# Recognizing a proline-rich surface of GreA with a helical minibinder

A surface made of loops, strands and the start of a helix poses a mixed chemical problem. A partner has to cover prolines and other nonpolar groups while accommodating the exposed backbone and charged side chains among them. The site considered here belonged to the transcription elongation factor GreA from the Patescibacteria group, and its partner was an 85-residue minibinder.

Target sequence: MTQIRFTKEGYDKLKNEYQELLVQRPAAVEDLKKARELGDLSENGYYKAARSKLSFIDNRLQIIKFHLRTAVVVEAVNSKMVGIGSVVTLSDGKSVRTFNIVGDLEADPGQGKLSLLSPIGRAIAKKSAGSEIRIVTPKGEVVYKIVSVS

Starting binder: MSEAERRYVERMLEEARRVFREERARGATPYEAAFAVFAALGRTMKPRKRERLYTYWDLVPVPPDMSPEMLAGYLRPFLEKHAGQ

Computed backbone of the complex, before any changes:
Amino acid sequence: MTQIRFTKEGYDKLKNEYQELLVQRPAAVEDLKKARELGDLSENGYYKAARSKLSFIDNRLQIIKFHLRTAVVVEAVNSKMVGIGSVVTLSDGKSVRTFNIVGDLEADPGQGKLSLLSPIGRAIAKKSAGSEIRIVTPKGEVVYKIVSVS
Amino acid sequence: MSEAERRYVERMLEEARRVFREERARGATPYEAAFAVFAALGRTMKPRKRERLYTYWDLVPVPPDMSPEMLAGYLRPFLEKHAGQ
Repeated sequence: MTQIRFTKEGYDKLKNEYQELLVQRPAAVEDLKKARELGDLSENGYYKAARSKLSFIDNRLQIIKFHLRTAVVVEAVNSKMVGIGSVVTLSDGKSVRTFNIVGDLEADPGQGKLSLLSPIGRAIAKKSAGSEIRIVTPKGEVVYKIVSVS
Repeated sequence: MSEAERRYVERMLEEARRVFREERARGATPYEAAFAVFAALGRTMKPRKRERLYTYWDLVPVPPDMSPEMLAGYLRPFLEKHAGQ
């Protein structure tokens, strides 16, 4: 069974989303029930919206339940090697970028949250400052140097 | 975003899903399929936008169970941010 790595914060956020959806679900079920009682279901915009909302909630609940069941919470450690919880600074020779290393499904590139399942993340995992890494991109090979890990 | 930019973004996301599905159907791994999507989208872009897209590729997680919808979700913020370029 494949385990999915989360920070404590990421795991707690996922649990909170699960609970919020559970709180929302009864109202969505009631809305759908009311929409069915109003008649012509195939052309009722209210019915279609109610059905879509419940479907979204149920699908999201199922996905979250799977992730919570397979989750491994990884504690941040003060380490010289890149792992979940690290703050890593990389240079490509032209610019410097800093990333917070997060769990496998917690990535947010726009906010500097980098997963170890990304091309960069795969290359820097378990490496330390001073290491050079290579990544193949559609434009060719790019080389980065790990400037710091904290 | 303008309505034209919104249509562009949706068209690009549709293309991303299509390419990903095709590559997976041919036996490509999720990683290889995601790579192919970025290459395909980049070929339709001006050089500066293409370079930004390919730099973004470095940051996109590719889990072993990646779906076309998940990949599209990662692409949407990029496409919306750069829709007017």

All structures and changes in binding described here were computed, and only experiments could confirm them.

In the starting model, binder helix 2 presented Tyr31, Phe35 and Ala39 to the target. Helix 3 and the following loop supplied the remaining contacts, from Glu51 to Pro63. Each variant carried one or more swaps in the binder and was compared with the current lead, the best design up to that point.

## p.Asp58Phe, p.Leu59Gln and p.Val60His

Combining p.Asp58Phe, p.Leu59Gln and p.Val60His sharply decreased predicted affinity. Binder Asp58 had hydrogen-bonded to target Tyr144, Leu59 had rested against target Phe99, Pro109 and Leu114, and Val60 had only grazed the surface. No reliable pose emerged. Removing a hydrogen-bonding side chain and making a hydrophobic contact polar were both plausible causes.

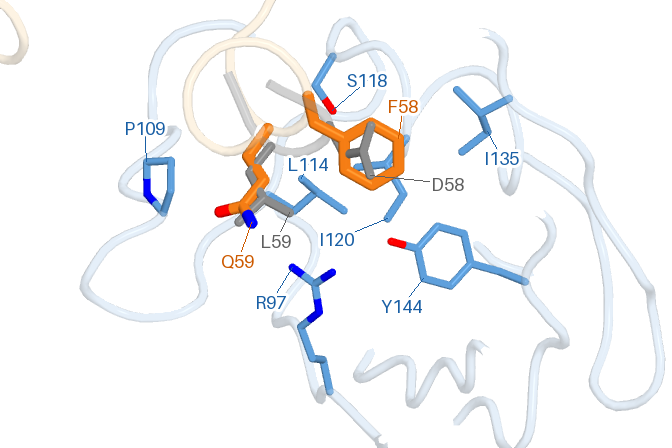
Swaps p.Asp58Phe and p.Leu59Gln, with old side chains in gray, new ones in orange and target residues, including Pro109, Leu114 and Tyr144, in blue. Dashes in these pictures mark polar contacts in a single prediction; some don't hold up in repeat predictions, and the text doesn't count them.

## p.Trp57Tyr

The p.Trp57Tyr variant came out behind the starting design in the prediction. Tyrosine preserved the packing against target Pro119, Thr137 and Pro138 but lacked tryptophan's hydrogen bond to the backbone of target Val136. Losing the indole NH as a donor probably accounted for the cost in this setting.

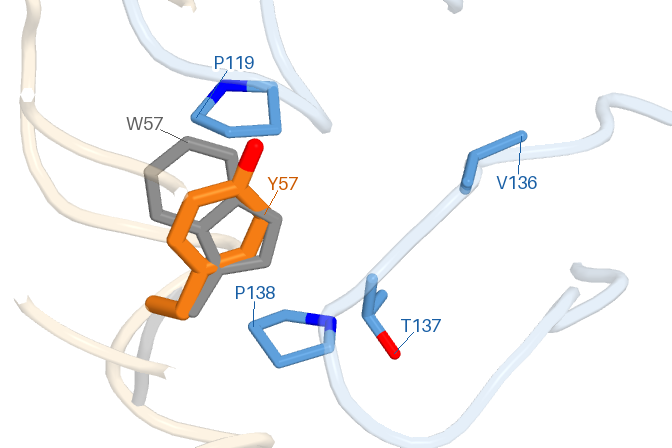
Swap p.Trp57Tyr beside target Pro119, Val136, Thr137 and Pro138.

## p.Glu51Asp

With p.Glu51Asp, predicted affinity was essentially unchanged. Either acid formed a salt bridge with target Lys139, whose flexible side chain could presumably accommodate a partner shorter by one methylene. The swap was not kept.

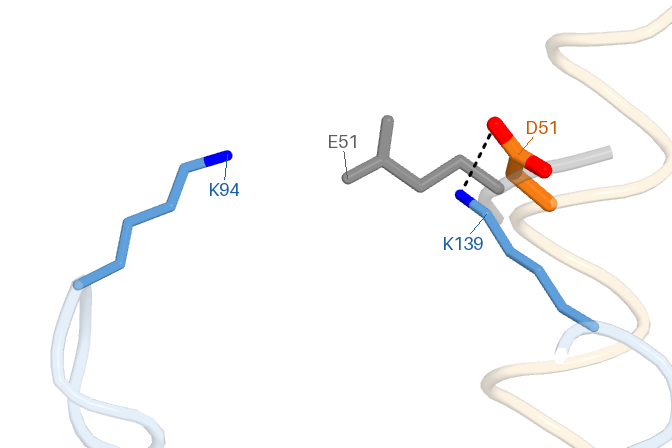
Swap p.Glu51Asp with target Lys94 and Lys139.

## p.Glu69Asp

The p.Glu69Asp variant came out level in the prediction and was set aside. Position 69 lay in binder helix 4, where neither acid made lasting contact with GreA.

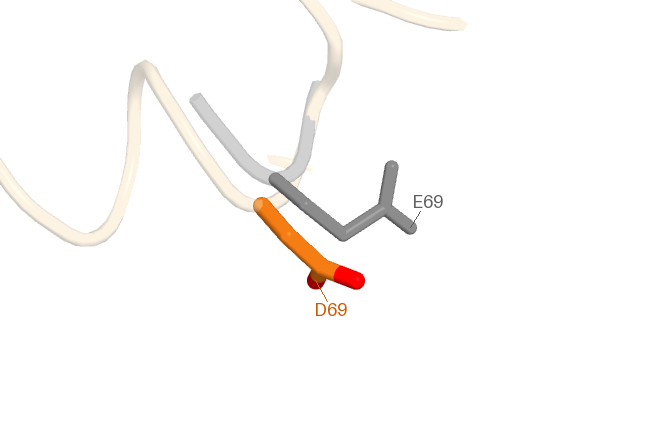
Swap p.Glu69Asp, with no target residue near enough to be drawn.

## p.Tyr54Pro

Introducing p.Tyr54Pro was expected to reduce affinity greatly. Binder Tyr54 had lain against target Pro138 and Lys139, and the variant could not be placed with confidence. Proline removed the aromatic surface and, lacking a backbone NH, may also have distorted helix 3.

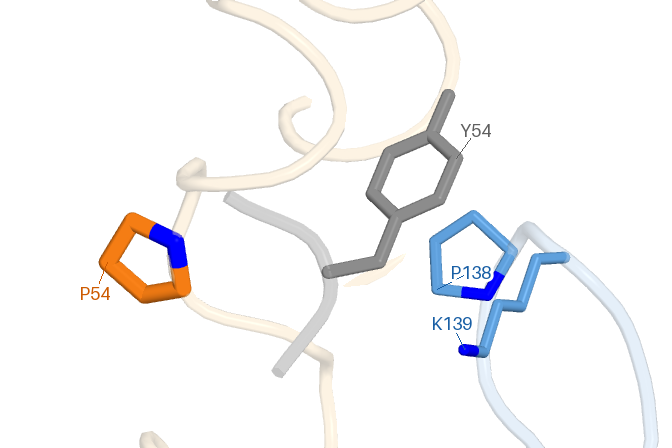
Swap p.Tyr54Pro, overlaid on the earlier pose, near target Pro138 and Lys139.

## p.Tyr31Trp, p.Leu59Val and p.Pro61Ile

Together, p.Tyr31Trp, p.Leu59Val and p.Pro61Ile came out far behind in the prediction. Binder Tyr31 had contacted target Pro119 and Arg122, Leu59 the patch around target Phe99, and Pro61 target Ala107 and Ser115. A bulkier ring, a shorter aliphatic reach or a less constrained loop could each have hurt, but the uncertain pose left the cause unresolved.

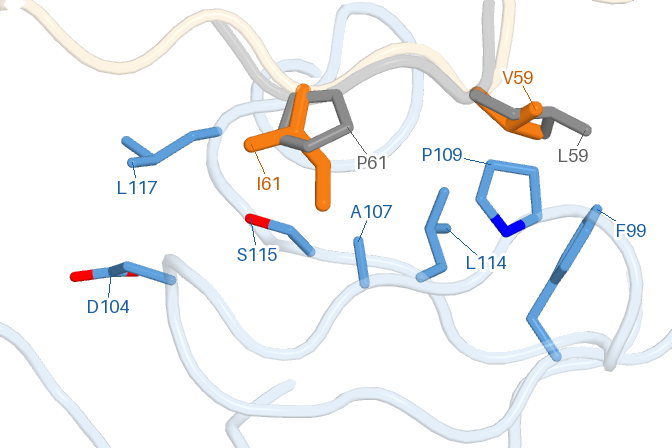
Swaps p.Leu59Val and p.Pro61Ile, overlaid on the earlier pose, near target Phe99, Ala107, Pro109, Leu114 and Ser115.

## p.Phe35Trp, p.Tyr54Leu and p.Leu59Met

With p.Phe35Trp, p.Tyr54Leu and p.Leu59Met, predicted affinity decreased steeply. Each new side chain touched the same target residues as its predecessor, although binder Ala39 lost contact with target Pro138. The larger Trp35 might have held helix 2 away from that loop, but the contacts scarcely explained so large a loss.

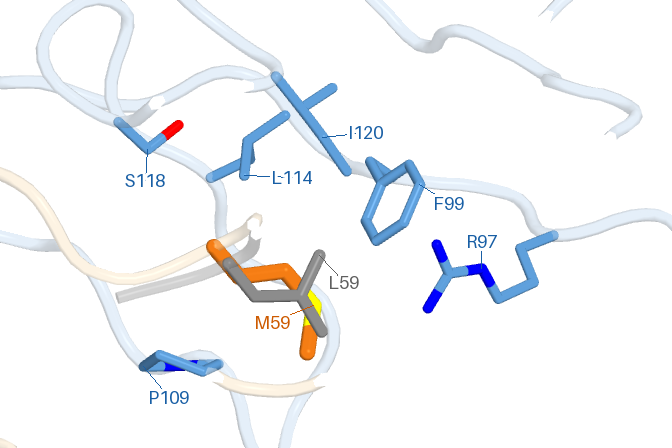
Swap p.Leu59Met among target residues including Phe99, Pro109 and Leu114.

## p.Phe38Tyr, p.Glu51Arg and p.Val62Ala

The variant carrying p.Phe38Tyr, p.Glu51Arg and p.Val62Ala was expected to reduce affinity severely. It gave no dependable pose. Binder Phe38 had only brushed target Pro138, while Val62 had used its backbone to hydrogen-bond with target Leu117 and Arg122, bonds that alanine could in principle retain. Reversing the charge opposite target Lys139 was therefore a reasonable suspect, though it was not tested alone. The starting design remained the current lead.

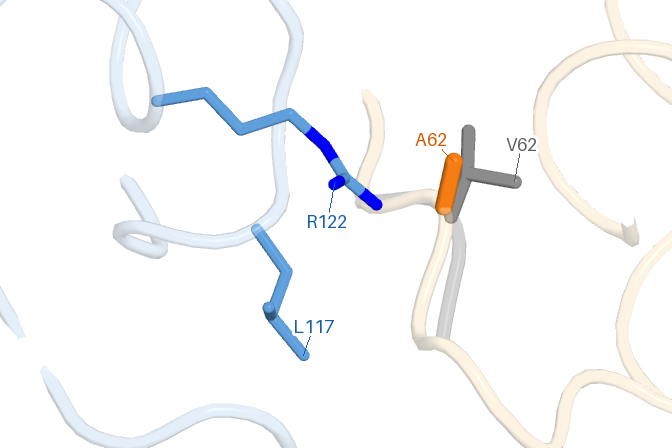
Swap p.Val62Ala beside target Leu117 and Arg122.

## p.Tyr31Gln, p.Asp58Gln and p.Ser67Asp

With p.Tyr31Gln, p.Asp58Gln and p.Ser67Asp, predicted affinity increased, and this variant became the current lead. Binder Gln58 kept the backbone hydrogen bond to target Ile120 and the hydrogen bond to target Tyr144, while adding packing against Thr137 and Tyr144. A longer, neutral amide may have suited these partly nonpolar surroundings better than a carboxylate, which is costly to strip of water.

Binder Gln31 still touched target Arg122 but no longer Pro119, and loop position 67 remained without a steady contact. Meanwhile, binder Trp57 traded packing on target Pro138 for Ile135 and Val136. The gain could not be assigned to any single swap.

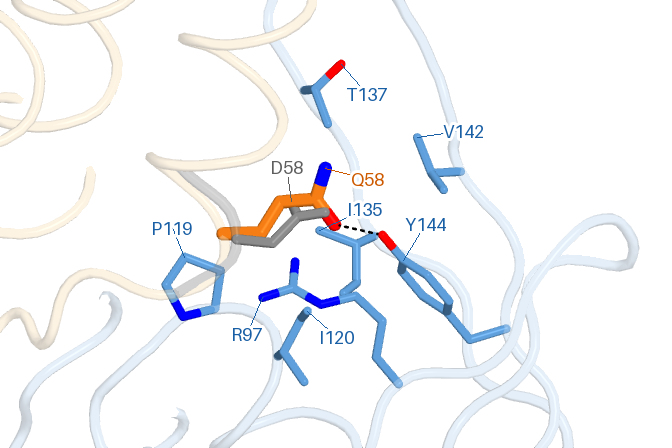
Swap p.Asp58Gln among target residues including Ile120, Thr137 and Tyr144.

## p.Gln58Arg

The p.Gln58Arg variant came out far behind the current lead in the prediction. Arginine retained glutamine's contacts and also reached target Val142, but the salt bridge between binder Glu51 and target Lys139 disappeared. Fitting a large cation among nonpolar groups may have cost more than the extra packing returned.

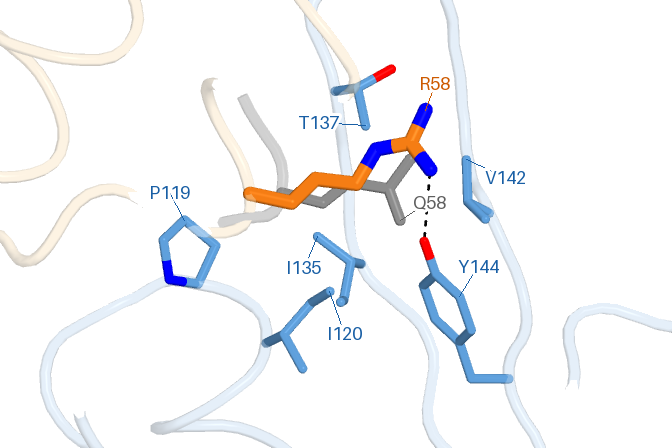
Swap p.Gln58Arg near target Ile120, Thr137, Val142 and Tyr144.

## p.Pro61Lys

On introducing p.Pro61Lys, predicted affinity decreased markedly. In the current lead, binder Pro61 sat against target Ala107, Ser115 and Leu117, whereas the variant had no convincing bound arrangement. Proline probably offered both a compact contact and a restrained loop that positioned the neighboring Val62 backbone for hydrogen bonding.

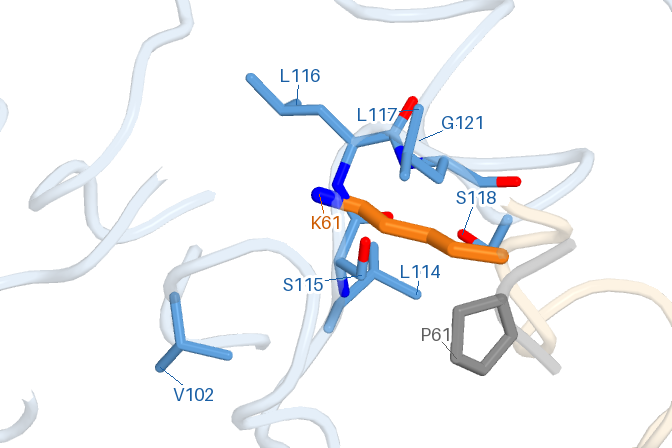
Swap p.Pro61Lys, overlaid on the earlier pose, near target Leu114, Ser115 and Leu117.

## p.Gln31Tyr, p.Tyr54Phe and p.Tyr56Lys

The combination of p.Gln31Tyr, p.Tyr54Phe and p.Tyr56Lys left predicted affinity about where it was and was not adopted. Binder Tyr31 regained target Pro119, and Phe54 covered target Pro138 and Lys139 as tyrosine had, suggesting that the hydroxyl was dispensable. Lys56 gave up the contact with target Pro109.

Elsewhere, binder Trp57 recovered its hydrogen bond to target Val136 while losing packing on Ile135 and Val136, and binder Leu59 lost touch with target Leu114. Gains and losses may have cancelled.

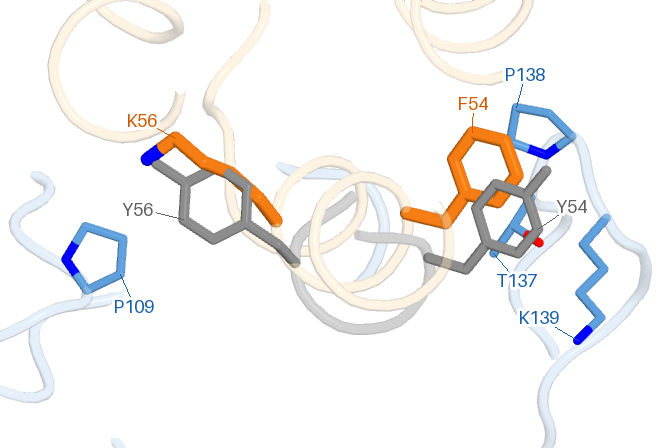
Swaps p.Tyr54Phe and p.Tyr56Lys with target Pro109, Thr137, Pro138 and Lys139.

## p.Tyr54Gly

The single swap p.Tyr54Gly was expected to reduce affinity substantially. Glycine left target Pro138 and Lys139 and merely skimmed Thr137, and a renewed contact between binder Trp57 and target Pro138 did not compensate. Alongside the proline, leucine and phenylalanine variants, this suggested a preference for an aromatic ring at position 54, although glycine could also have loosened the helix.

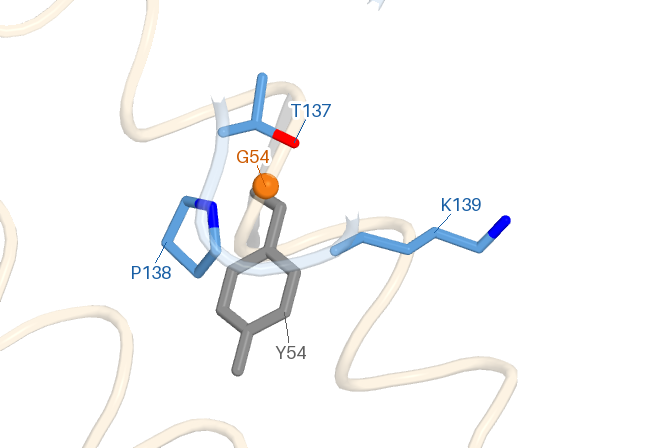
Swap p.Tyr54Gly opposite target Thr137, Pro138 and Lys139.

## p.Phe35Glu, p.Tyr56His and p.Val60Ala

A variant with p.Phe35Glu, p.Tyr56His and p.Val60Ala fell far behind in the prediction. Binder Phe35 had covered target Val136, Thr137 and Pro138, but Glu35 hardly reached Val136. His56 made no stable contact, and position 60 stayed marginal. Binder Trp57 also lost target Ile135, and binder Pro61 lost target Ser115 and Leu117. This widespread thinning of the packing probably underlay the result.

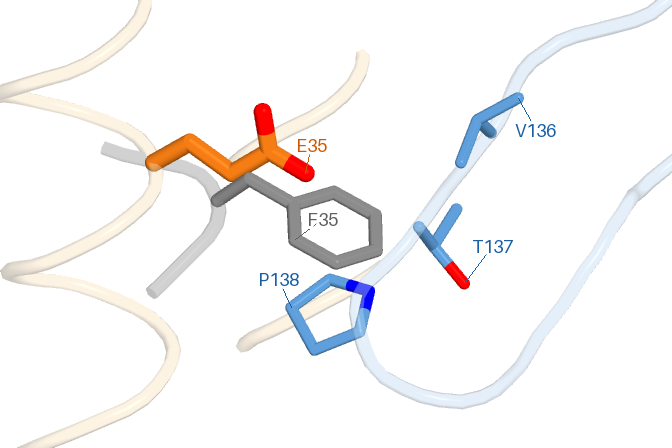
Swap p.Phe35Glu facing target Val136, Thr137 and Pro138.

## p.Gln31Asn, p.Phe35Glu and p.Thr55Ser

With p.Gln31Asn, p.Phe35Glu and p.Thr55Ser, predicted affinity decreased. Binder Asn31 formed a hydrogen bond to target Arg122, Ser55 lost a glancing contact with target Arg97, and Trp57 picked up target Pro138. Of the stretch once covered by phenylalanine, Glu35 retained only target Pro138. Both variants containing Glu35 had now fared poorly, which suggested, without isolating the effect, that a carboxylate was a poor substitute for the ring.

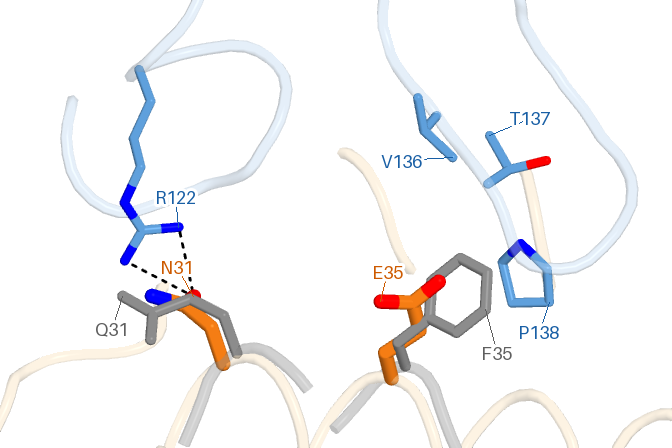
Swaps p.Phe35Glu and p.Gln31Asn with target Arg122, Val136, Thr137 and Pro138.

## p.Phe35Val, p.Leu59Asn and p.Val62Gly

Combining p.Phe35Val, p.Leu59Asn and p.Val62Gly was expected to reduce affinity greatly, and no trustworthy pose was found. Valine offered less surface to target Val136, Thr137 and Pro138, asparagine was polar where leucine had met target Phe99 and Leu114, and glycine could have loosened the backbone that bonded to target Leu117. Any of these might have contributed.

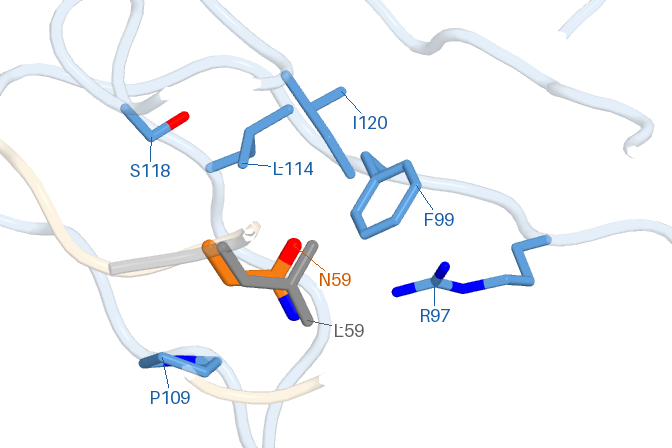
Swap p.Leu59Asn among target residues including Phe99, Pro109 and Leu114.

## p.Trp57Tyr alongside Gln31, Gln58 and Asp67

Made in the current lead, p.Trp57Tyr was expected to enhance affinity, and it was carried forward. Binder Trp57 had lain against target Pro119, Ile135, Val136 and Thr137, whereas tyrosine settled against Pro119, Thr137 and Pro138.

The same swap had been unfavorable in the starting design, where it removed a hydrogen bond to target Val136. Here tryptophan no longer showed that bond, so tyrosine plausibly had less to forfeit while restoring contact with target Pro138. The worth of the swap depended on the rest of the binder.

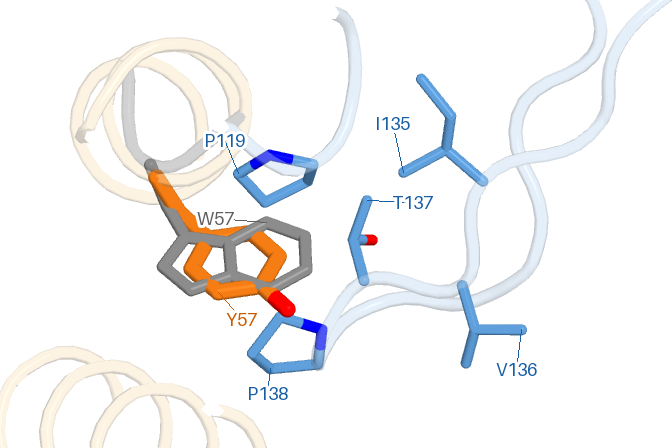
Swap p.Trp57Tyr with target Pro119, Ile135, Val136, Thr137 and Pro138.

## p.Gln31Glu

After p.Gln31Glu, predicted affinity held steady, and the swap was not retained. Glutamate rested against target Arg122 as glutamine had, and despite the opposite charges no salt bridge appeared.

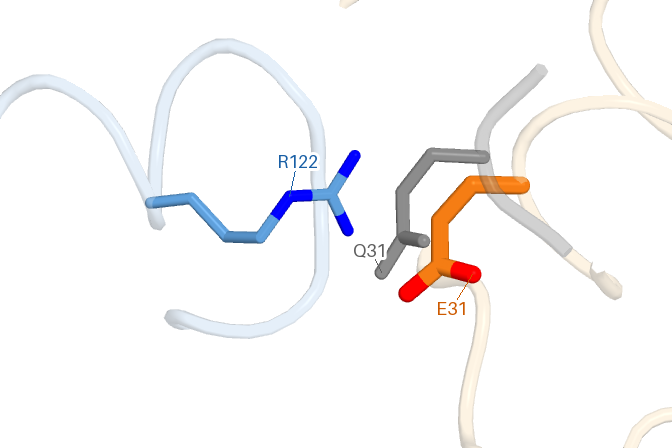
Swap p.Gln31Glu beside target Arg122.

## p.Tyr57Phe

The p.Tyr57Phe variant came out about even in the prediction, so tyrosine stayed. Both rings contacted target Pro119, Thr137 and Pro138, suggesting that the hydroxyl added little.

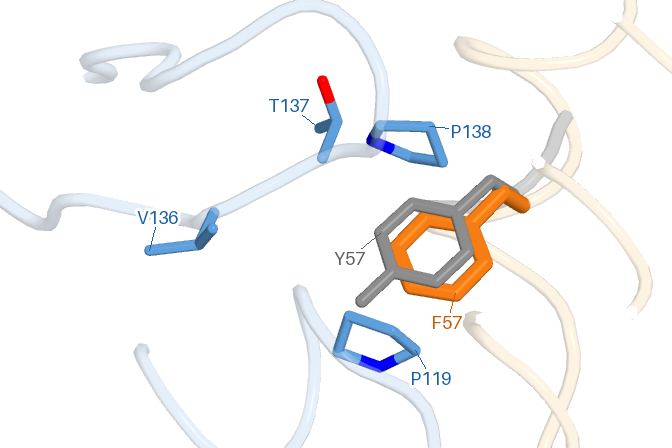
Swap p.Tyr57Phe near target Pro119, Val136, Thr137 and Pro138.

## What this GreA surface asked of a binder

The best design carried p.Tyr31Gln, p.Trp57Tyr, p.Asp58Gln and p.Ser67Asp. It came out far ahead of the starting design in the prediction, with a confidently modelled interface.

Final binder: MSEAERRYVERMLEEARRVFREERARGATPQEAAFAVFAALGRTMKPRKRERLYTYYQLVPVPPDMDPEMLAGYLRPFLEKHAGQ

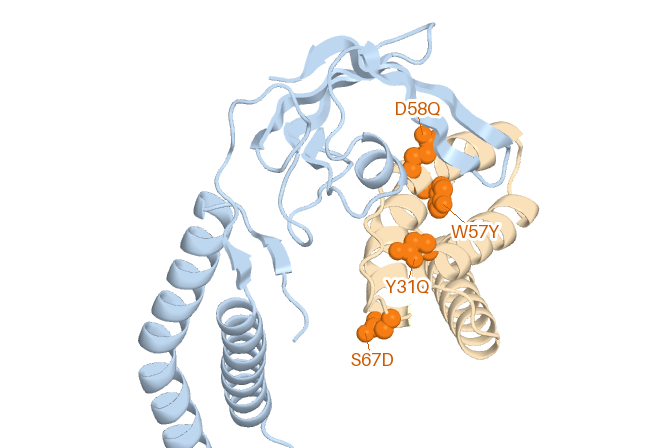
The whole final complex, with the target in pale blue, the binder in pale orange and side chains that differ from the start as orange spheres.

The predictions favored aromatic rings at binder positions 35, 54 and 57, gathered around target Pro138. Phenylalanine served at 35, and tyrosine or phenylalanine at 54 and 57, although tyrosine surpassed tryptophan at 57 only after other swaps. They also favored a neutral, hydrogen-bonding glutamine at 58, leucine at 59 against target Phe99, Pro109 and Leu114, and proline at 61. The backbones of binder residues 58 and 62 supplied hydrogen bonds to target Ile120 and Leu117, respectively. Binder position 31 was more permissive, and either acid sufficed at 51.

The clearest things to avoid were proline or glycine at 54, arginine at 58 and lysine at 61, each of which sharply lowered predicted affinity on its own. Every variant that replaced binder Phe35 or Leu59 also fell behind, though always with other swaps present.